Student: What is the target, and which part does the antibody face?

Tutor: It is an AsnC family transcriptional regulator from Tropicimonas, possibly just one domain. The site spans strands, adjoining loops and the end of a helix. Structures and outcomes here are all computed, so read every binding effect as a prediction.

Student: The target sequence is MSQCVFVQIRCAPGTTYEVADAIALREIHSELYSTSGEFDLMLKLYIPEGEDVGHFINENVASVENIQRTLTTMTFRAF

The starting antibody Fv is VH: EVQLQESGAELMKPGASVKISCKATGYTFTDYFMEWIKQRPGHSLEWIGEILPLTGFIYYNEKVKGKVTFTADASSNTAYMQLSSLTSEDSAVYYCARMDKDNTYWGQGTTLTVSS VL: DIELTQSPATLSVTPGDSVSLSCRASQSVRKFLHWYQQKSHESPRLLIKYADELDSGIPSRFSGSGSGTDFTLSINSVETEDFGVYFCQQDLGYTYTFGGGTKLDIK

Structure prediction before any mutation:
């Protein structure tokens, strides 16, 4: 069973769609939405069982050019 | 117009605690990080940390860990920074600021003087 | 933490001179480097954002360049209102840091 986490992403100005395209190319199990406020994107990730969450996010998300910062929310249970 | 209005100057004795306020107007207070910055006389700016009022997320600079506590009151659009166990090293101007991807706004600064 | 080192600490110039101020990061901050001006008894004022973007209302004699670890703030033809202290600041990731500042004095 995969673990679900939410990652809020702040992008460099004018680069939100570029970042979204780069994340889509990762071909990872995820859903991605644009948002208002301090963050530009909300990413829902389904991380494979047994994967290190921090490592997975660093390799697949934080490495994307034009990402300025992220804020990750861990989840425990779906209802 | 965005404005950050800080509380007035404080004169405190060593060992006391003080709470500095920053009232935000002109924007949705809960949606943006509030930064806190310290500047000792003749010194550079030192980032203390930040709070996101919407979620209560807080990050403290490791260099000031244990010294400061952030809170926010959404009903009054006011952020607070409490400094404890004051020493002369805490004498400085303290700024609140909103520093987002598009805009930067600074409070006018609160001067704290700690002397025996 | 990412350390920002500014040089020189003080720069004395005559109005009309052109100057360059340096900021070096201990590790790459890519383009997430900003420049502030602070005059005596005032809050800092943003000049340059994202290494080279002039903030709204800032005179065009100010410019920024660089990426990664080495950054420069340039002032073409310094005016008397430009004297003060200049700070670089980075906001890559979760922490913010400021450089030690460069004081621009009248010669």
């Amino acid at each position: 069973m995969s673990q679900c986490v939410f990652v809020q992403i702040r992008c460099a100005p004018g680069t939100t769609y570029e970042v979204a395209d780069a994340i889509a190319l990762r071909e990872i199990h995820s859903e991605l939405y644009s948002t208002s406020g301090e963050f530009d994107l909300m990413l829902k990730l389904y991380i494979p069982e047994g994967e290190d969450v921090g490592h997975f996010i660093n390799e697949n998300v934080a490495s994307v050019e034009n990402i300025q910062r992220t804020l990750t929310t861990m989840t425990f249970r779906a209802f | 117009e965005v404005q950050l209005q800080e509380s007035g100057a404080e004169l405190m004795k060593p060992g006391a605690s003080v709470k500095i306020s920053c009232k935000a107007t002109g924007y949705t207070f809960t949606d943006y990080f509030m930064e806190w910055i310290k500047q000792r006389p003749g010194h550079s700016l030192e980032w203390i940390g930040e709070i996101l009022p919407l979620t209560g997320f807080i990050y403290y600079n490791e260099k000031v860990k244990g010294k400061v506590t952030f809170t926010a009151d959404a009903s009054s659009n006011t952020a607070y920074m409490q400094l404890s166990s004051l020493t002369s090293e805490d004498s400085a101007v303290y700024y609140c600021a909103r520093m987002d991807k598009d805009n930067t706004y600074w409070g006018q600064g609160t001067t704290l003087t700690v002397s025996s | 933490d990412i350390e920002l080192t500014q040089s020189p600490a003080t720069l004395s110039v005559t109005p009309g001179d052109s100057v360059s101020l340096s900021c070096r990061a201990s590790q790459s901050v890519r383009k997430f480097l900003h420049w502030y001006q602070q005059k005596s008894h005032e809050s800092p004022r943003l000049l340059i954002k994202y290494a080279d973007e002039l903030d709204s209302g800032i005179p065009s004699r100010f410019s920024g360049s660089g990426s990664g670890t080495d950054f420069t703030l340039s002032i073409n033809s310094v005016e008397t209102e430009d004297f003060g202290v200049y700070f670089c600041q980075q906001d890559l990731g979760y922490t913010y840091t400021f450089g030690g500042g460069t004081k621009l004095d009248i010669k």

How are residues labelled?

Tutor: Numbering is sequential along each chain, with no antibody scheme. Binder residues carry VH or VL; all others are the target's. Each candidate is compared with the reference, the best design so far.

Student: Would VH tyrosine 32 to glycine with VL tyrosine 94 to asparagine help or hurt?

Tutor: Help, by prediction, and this becomes the reference. In CDR-H1, VH Gly32 gives up most of the ring's packing against Glu38. In CDR-L3, VL Asn94 trades packing and hydrogen bonds with Thr70 for a hydrogen bond to Arg69, a natural partner for an amide oxygen. Either mutation could be responsible.

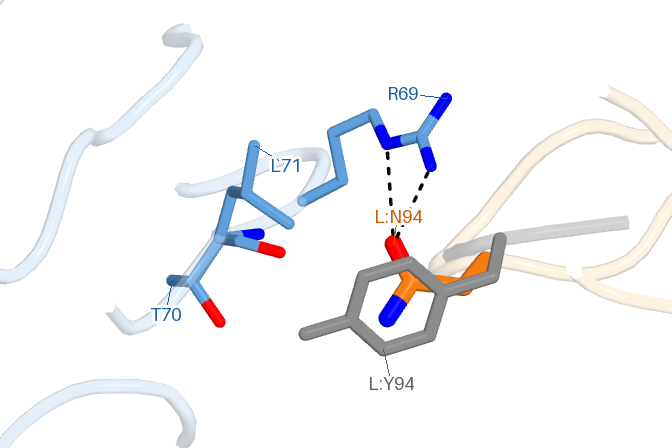
VL tyrosine 94 to asparagine near Arg69 and Thr70, with the old side chain gray, the new orange and target residues blue. Here and below, any dashes link polar atoms that lie close in one sampled model; the discussion ignores those that don't recur across predictions.

Student: Your verdict on VL arginine 30 to tyrosine with VL leucine 92 to alanine: tighter, looser or the same?

Tutor: About the same predicted binding, so the reference stands. In CDR-L1, VL Tyr30 still rests against Glu65 but loses arginine's hydrogen bonds to the Val64, Glu65 and Ile67 backbone. VL Ala92 hardly reaches Gln68, where leucine packs. New contacts, including VL Tyr50 with Gln68, may compensate.

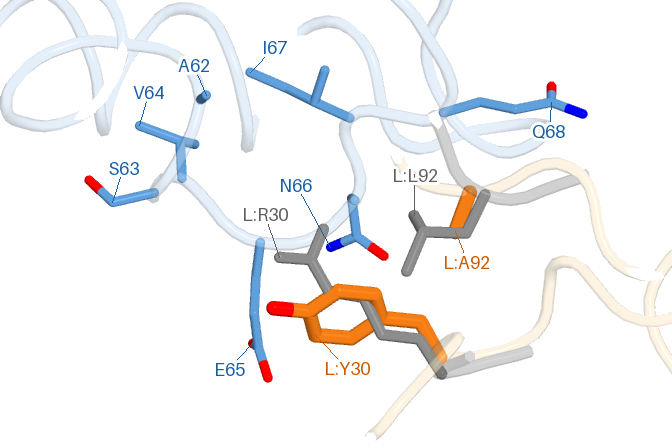
VL arginine 30 to tyrosine and leucine 92 to alanine near Glu65 and Gln68.

Student: Would you keep or drop VH glycine 32 to tyrosine, isoleucine 58 to threonine and methionine 99 to tryptophan, with VL aspartate 91 to leucine?

Tutor: Either way; predicted binding scarcely shifts, and the reference stays. VH Tyr32 packs against Gly37 and Glu38, VH Trp99 gains a backbone hydrogen bond to Arg10, and position VH 58 remains out of contact. VL Leu91 preserves the backbone bond to Gln68. Extra contacts bring no evident gain.

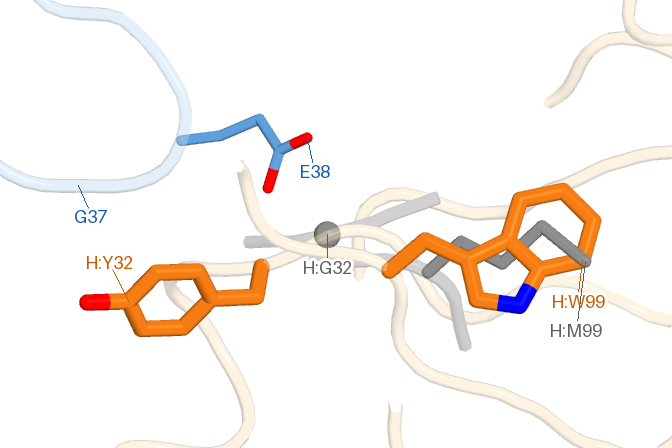
VH glycine 32 to tyrosine and methionine 99 to tryptophan, with Gly37 and Glu38.

Student: Does VH phenylalanine 33 to tyrosine help or hurt, alongside VL arginine 30 to histidine, phenylalanine 32 to leucine and tyrosine 50 to arginine?

Tutor: It hurts predicted binding badly, and no reliable pose emerges. In the reference, VH Phe33 lies against Phe39 and Arg69, VL Phe32 against Ala12, Ile67 and Gln68, and VL Tyr50 against Pro13. Altering all three rings along with VL Arg30 may disturb too much at once.

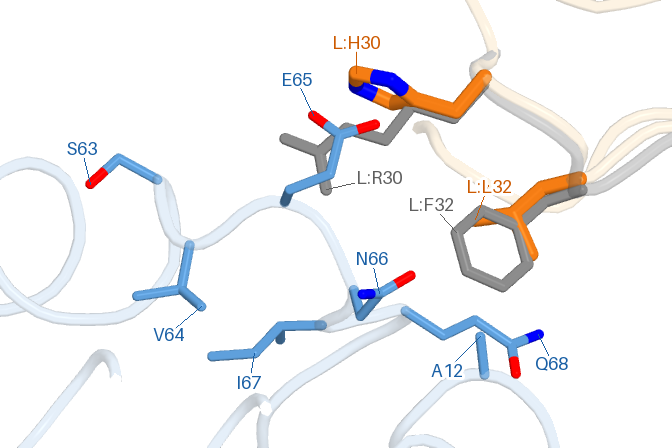
VL arginine 30 to histidine and phenylalanine 32 to leucine, overlaid on the reference pose near Ala12, Glu65 and Gln68.

Student: Is VL leucine 92 to tyrosine tighter, looser or the same?

Tutor: Much the same in prediction, so the reference holds. Both side chains pack against Gln68, suggesting room for a ring but no reward.

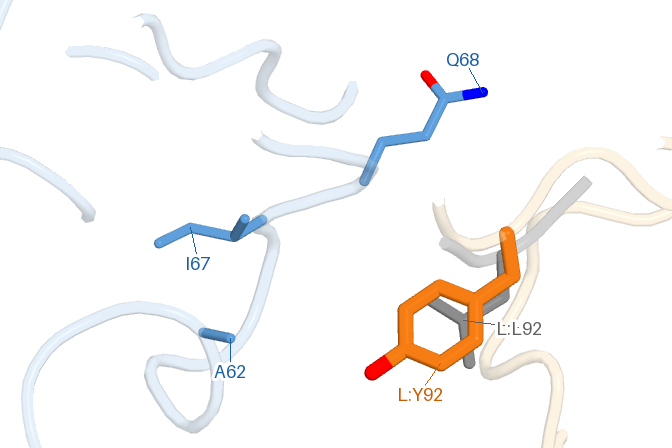
VL leucine 92 to tyrosine beside Ile67 and Gln68.

Student: Keep or drop VH leucine 52 to phenylalanine, aspartate 100 to lysine and lysine 101 to tyrosine, with VL phenylalanine 32 to valine?

Tutor: Drop it; predicted binding suffers greatly, with no dependable pose. In CDR-H3, tyrosine cannot reproduce VH Lys101's salt bridge to Asp40, and valine removes the VL Phe32 ring. Those losses may outweigh relieving VH Asp100's repulsion with Glu38. VH Leu52 only grazes Leu71 beforehand.

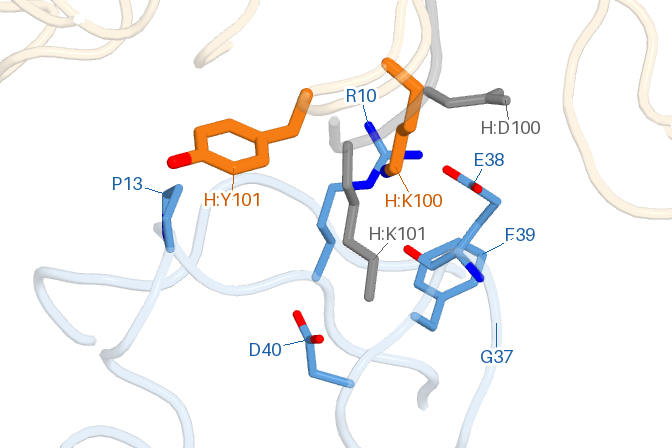
VH lysine 101 to tyrosine and aspartate 100 to lysine, overlaid on the reference pose near Glu38 and Asp40.

Student: Would VH phenylalanine 33 to valine alone help or hurt?

Tutor: Hurt, severely, in the prediction, leaving no convincing pose. Short, branched valine probably cannot replace the broad face that phenylalanine offers Phe39 and Arg69.

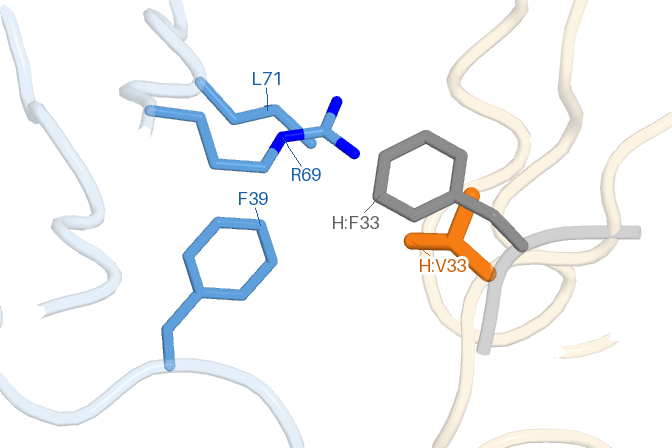
VH phenylalanine 33 to valine near Phe39 and Arg69.

Student: What is the verdict on VH phenylalanine 33 to tyrosine and aspartate 100 to tyrosine, with VL tyrosine 50 to valine and glutamate 53 to methionine?

Tutor: Looser by prediction, so it is set aside. Yet VH Tyr33 retains the Phe39 and Arg69 packing, and VH Tyr100 replaces a repulsive charge with a hydrogen bond to Gly37's backbone. In CDR-L2, VL Val50 still meets Pro13, joined by VL Met53. These contacts don't explain the loss.

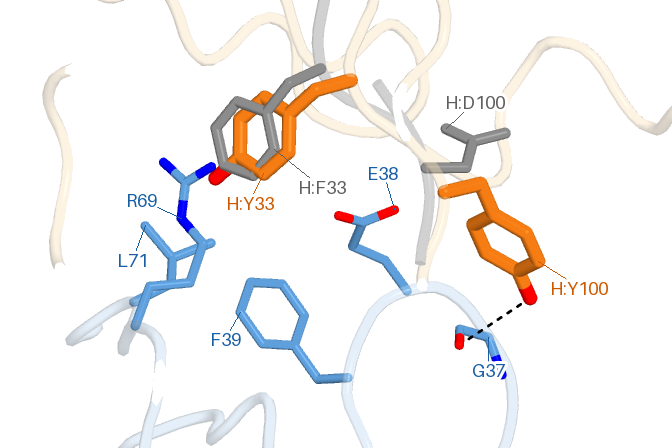
VH phenylalanine 33 to tyrosine and aspartate 100 to tyrosine near Gly37, Glu38, Phe39 and Arg69.

Student: Would you keep VL glycine 93 to alanine?

Tutor: Drop it; predicted binding falls sharply and the pose becomes uncertain. VL Gly93 hydrogen-bonds to Gln68, backbone to backbone. Glycine may permit a loop shape that even a methyl group disfavors.

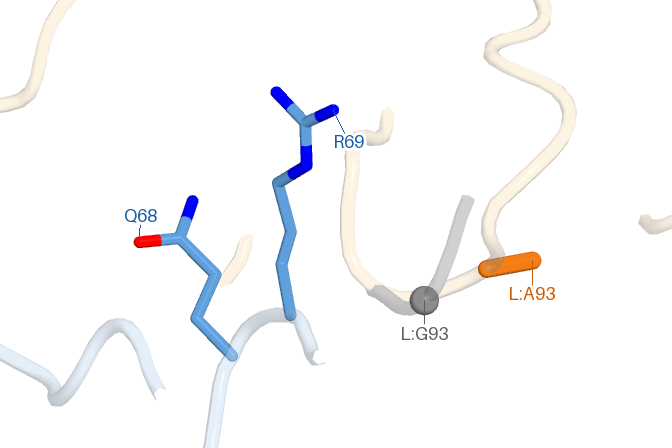
VL glycine 93 to alanine beside Gln68 and Arg69.

Student: Help or hurt: VH phenylalanine 33 to tyrosine, leucine 52 to glutamine, aspartate 100 to histidine and lysine 101 to histidine?

Tutor: Predicted to hurt greatly, with no trustworthy pose. Histidine is shorter than lysine and mostly neutral, a poor substitute opposite Asp40, though the other three mutations could share the blame.

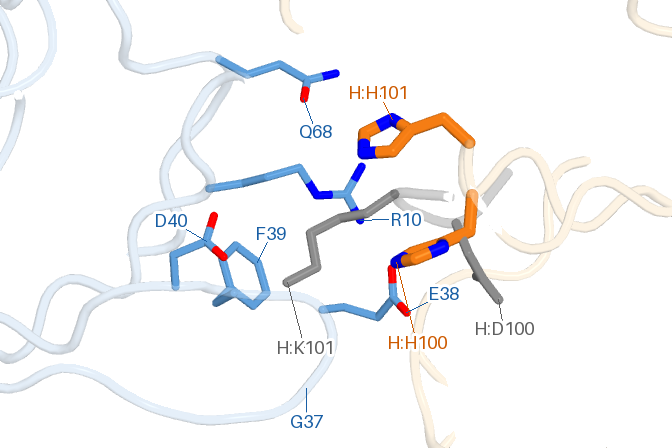
VH lysine 101 to histidine and aspartate 100 to histidine, overlaid on the reference pose near Arg10, Glu38 and Asp40.

Student: Tighter, looser or the same for VH phenylalanine 33 to leucine?

Tutor: Looser, as modelled, so we leave it. Leucine loses the Phe39 packing and only brushes Arg10, Glu38 and Arg69. It costs less than valine, but hydrophobicity alone seems insufficient here.

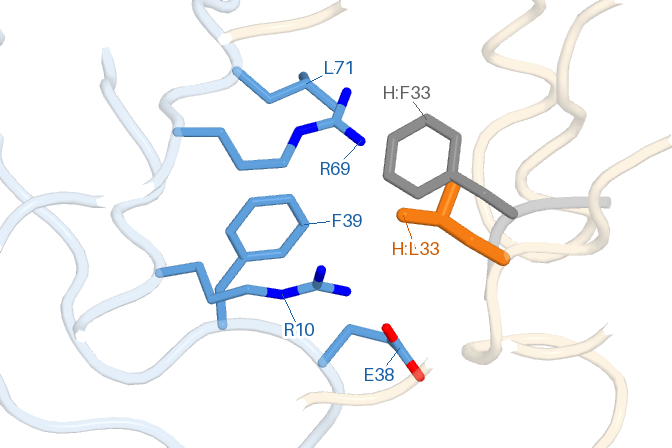
VH phenylalanine 33 to leucine near Glu38, Phe39 and Arg69.

Student: Keep or drop VL asparagine 94 to glutamine?

Tutor: Either way; expected binding is about level, and asparagine stays. The longer amide loses the hydrogen bond to Arg69 and barely contacts it, so that bond appears dispensable.

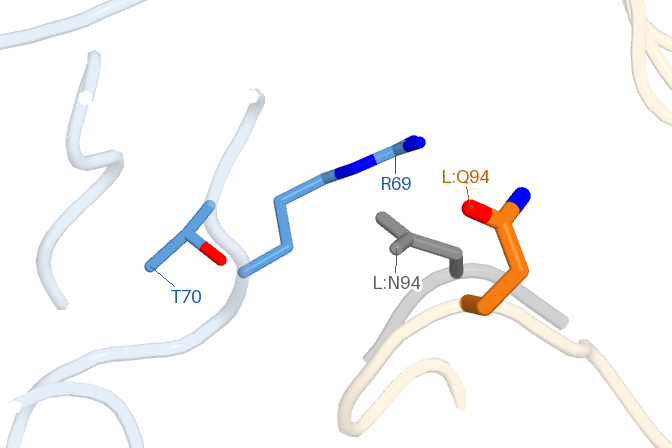
VL asparagine 94 to glutamine near Arg69 and Thr70.

Student: Would VH aspartate 100 to histidine alone help or hurt?

Tutor: Neither, really, by prediction; the reference is unchanged. Histidine removes the negative charge beside Glu38 but only skims it and Gly37, while VL Asp91 loses its backbone bond to Gln68. These effects may cancel.

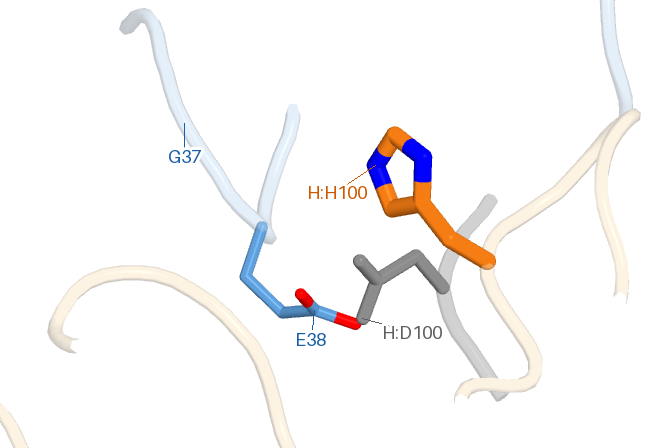
VH aspartate 100 to histidine near Gly37 and Glu38.

Student: And your verdict on VL glycine 93 to glutamine?

Tutor: Predicted looser, so glycine stays. Its own backbone bond to Gln68 survives, but VL Asp91's disappears. Glutamine costs less than alanine, which points to loop conformation more than simple crowding.

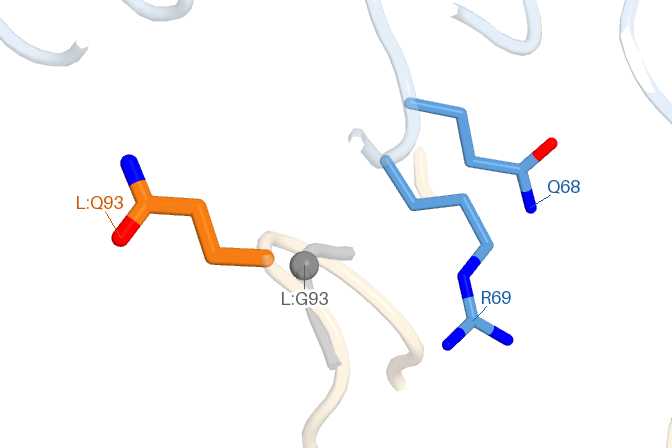
VL glycine 93 to glutamine beside Gln68 and Arg69.

Student: Would you keep VH aspartate 100 to histidine with VL glycine 93 to serine?

Tutor: Drop it; computed binding is far weaker, and no pose is credible. Since that histidine is tolerated alone, suspicion falls on serine disturbing the backbone pairing with Gln68.

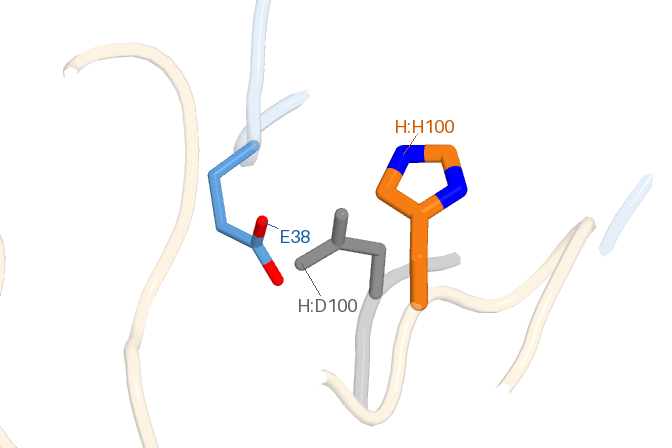
VH aspartate 100 to histidine near Glu38.

Student: Do VH glycine 32 to histidine, arginine 98 to tyrosine and lysine 101 to histidine, with VL glycine 93 to histidine, help or hurt?

Tutor: They hurt predicted binding and are discarded. VH His101 hydrogen-bonds to Arg10 and Cys11's backbone, but the Asp40 salt bridge is gone. VH His32 packs against Gly37, VH Tyr98 loses arginine's faint Glu38 contact, and VL His93 keeps the Gln68 backbone bond. Losing the lysine or the VL glycine could each explain it.

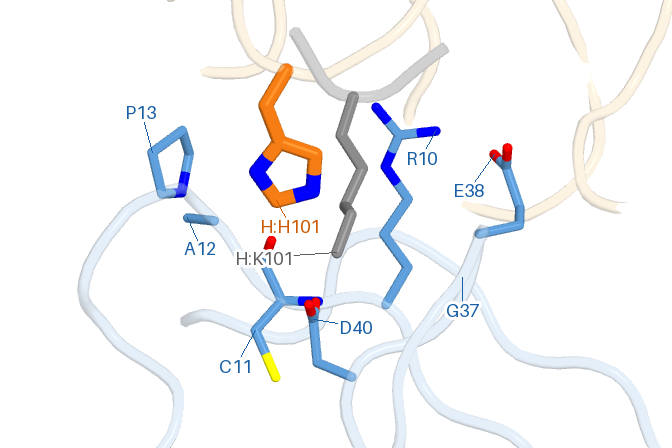
VH lysine 101 to histidine near Arg10, Cys11 and Asp40.

Student: Is VL aspartate 91 to threonine tighter, looser or the same?

Tutor: Tighter in prediction, making it the new reference. The backbone bond to Gln68 persists, VH Phe33 regains packing against Glu38, and VH Asp100 no longer sits close to that like charge. A small neutral side chain may let the interface settle better, although candidate three shows the same Glu38 shifts without a gain.

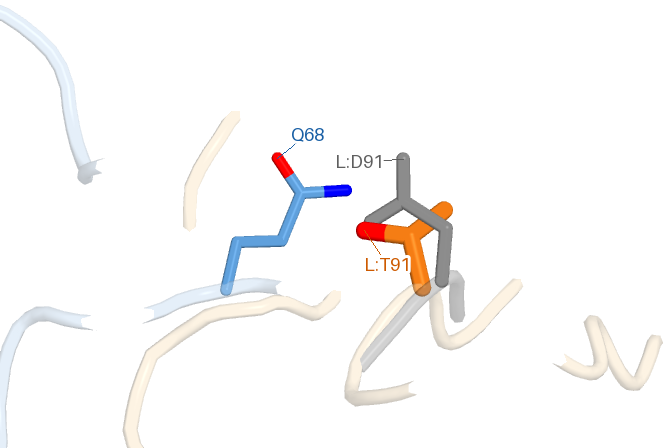
VL aspartate 91 to threonine beside Gln68.

Student: Keep or drop VH threonine 30 to isoleucine, phenylalanine 57 to threonine and tyrosine 59 to phenylalanine, with VL aspartate 52 to asparagine?

Tutor: Keep it; predicted binding improves, and it becomes the reference. In CDR-H2, VH Thr57 gives up most of the Leu71 packing, while VH Phe59 lightly touches Arg69 and Leu71. Positions VH 30 and VL 52 have no stable contact before or after. The gain may be indirect: VH Lys101 now reaches Pro13 and Cys11's backbone, and VL Thr91 adds a hydrogen bond to Gln68. No single mutation can be credited.

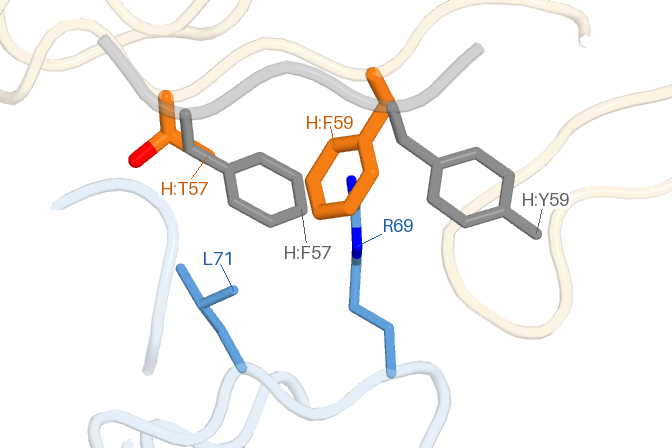
VH phenylalanine 57 to threonine and tyrosine 59 to phenylalanine near Arg69 and Leu71.

Student: Which design is best overall?

Tutor: That last one, which carries VH Ile30, Gly32, Thr57 and Phe59, and VL Asn52, Thr91 and Asn94. Its predicted binding is far better than the start's, with moderate confidence in the interface.

Its sequence is VH: EVQLQESGAELMKPGASVKISCKATGYTFIDGFMEWIKQRPGHSLEWIGEILPLTGTIFYNEKVKGKVTFTADASSNTAYMQLSSLTSEDSAVYYCARMDKDNTYWGQGTTLTVSS VL: DIELTQSPATLSVTPGDSVSLSCRASQSVRKFLHWYQQKSHESPRLLIKYANELDSGIPSRFSGSGSGTDFTLSINSVETEDFGVYFCQQTLGNTYTFGGGTKLDIK

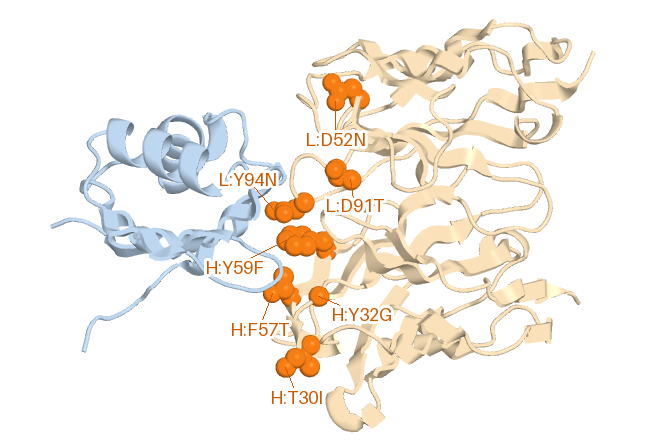
The final complex, with the target pale blue, the binder pale orange and side chains differing from the start as orange spheres.

Student: So what does this target want from a binder?

Tutor: The predictions most clearly favor phenylalanine at VH 33, against Glu38, Phe39 and Arg69, and glycine at VL 93, pairing with Gln68's backbone. Small, neutral threonine at VL 91 does better than aspartate.

The best model also has complementary charges: VH Lys101 with Asp40, VH Arg98 with Glu38, and VH Glu50 with Arg69. VL Phe32 and Tyr50 supply rings against Ala12 and Pro13, and VL Arg30 hydrogen-bonds to the loop backbone. None of these is changed alone, so their individual worth is less certain. VL 92, VL 94 and VH 100 each tolerate a substitution.

The predictions argue against aliphatic side chains at VH 33, against replacing VL Gly93 and, more tentatively, against giving up VH Lys101 or VL Phe32.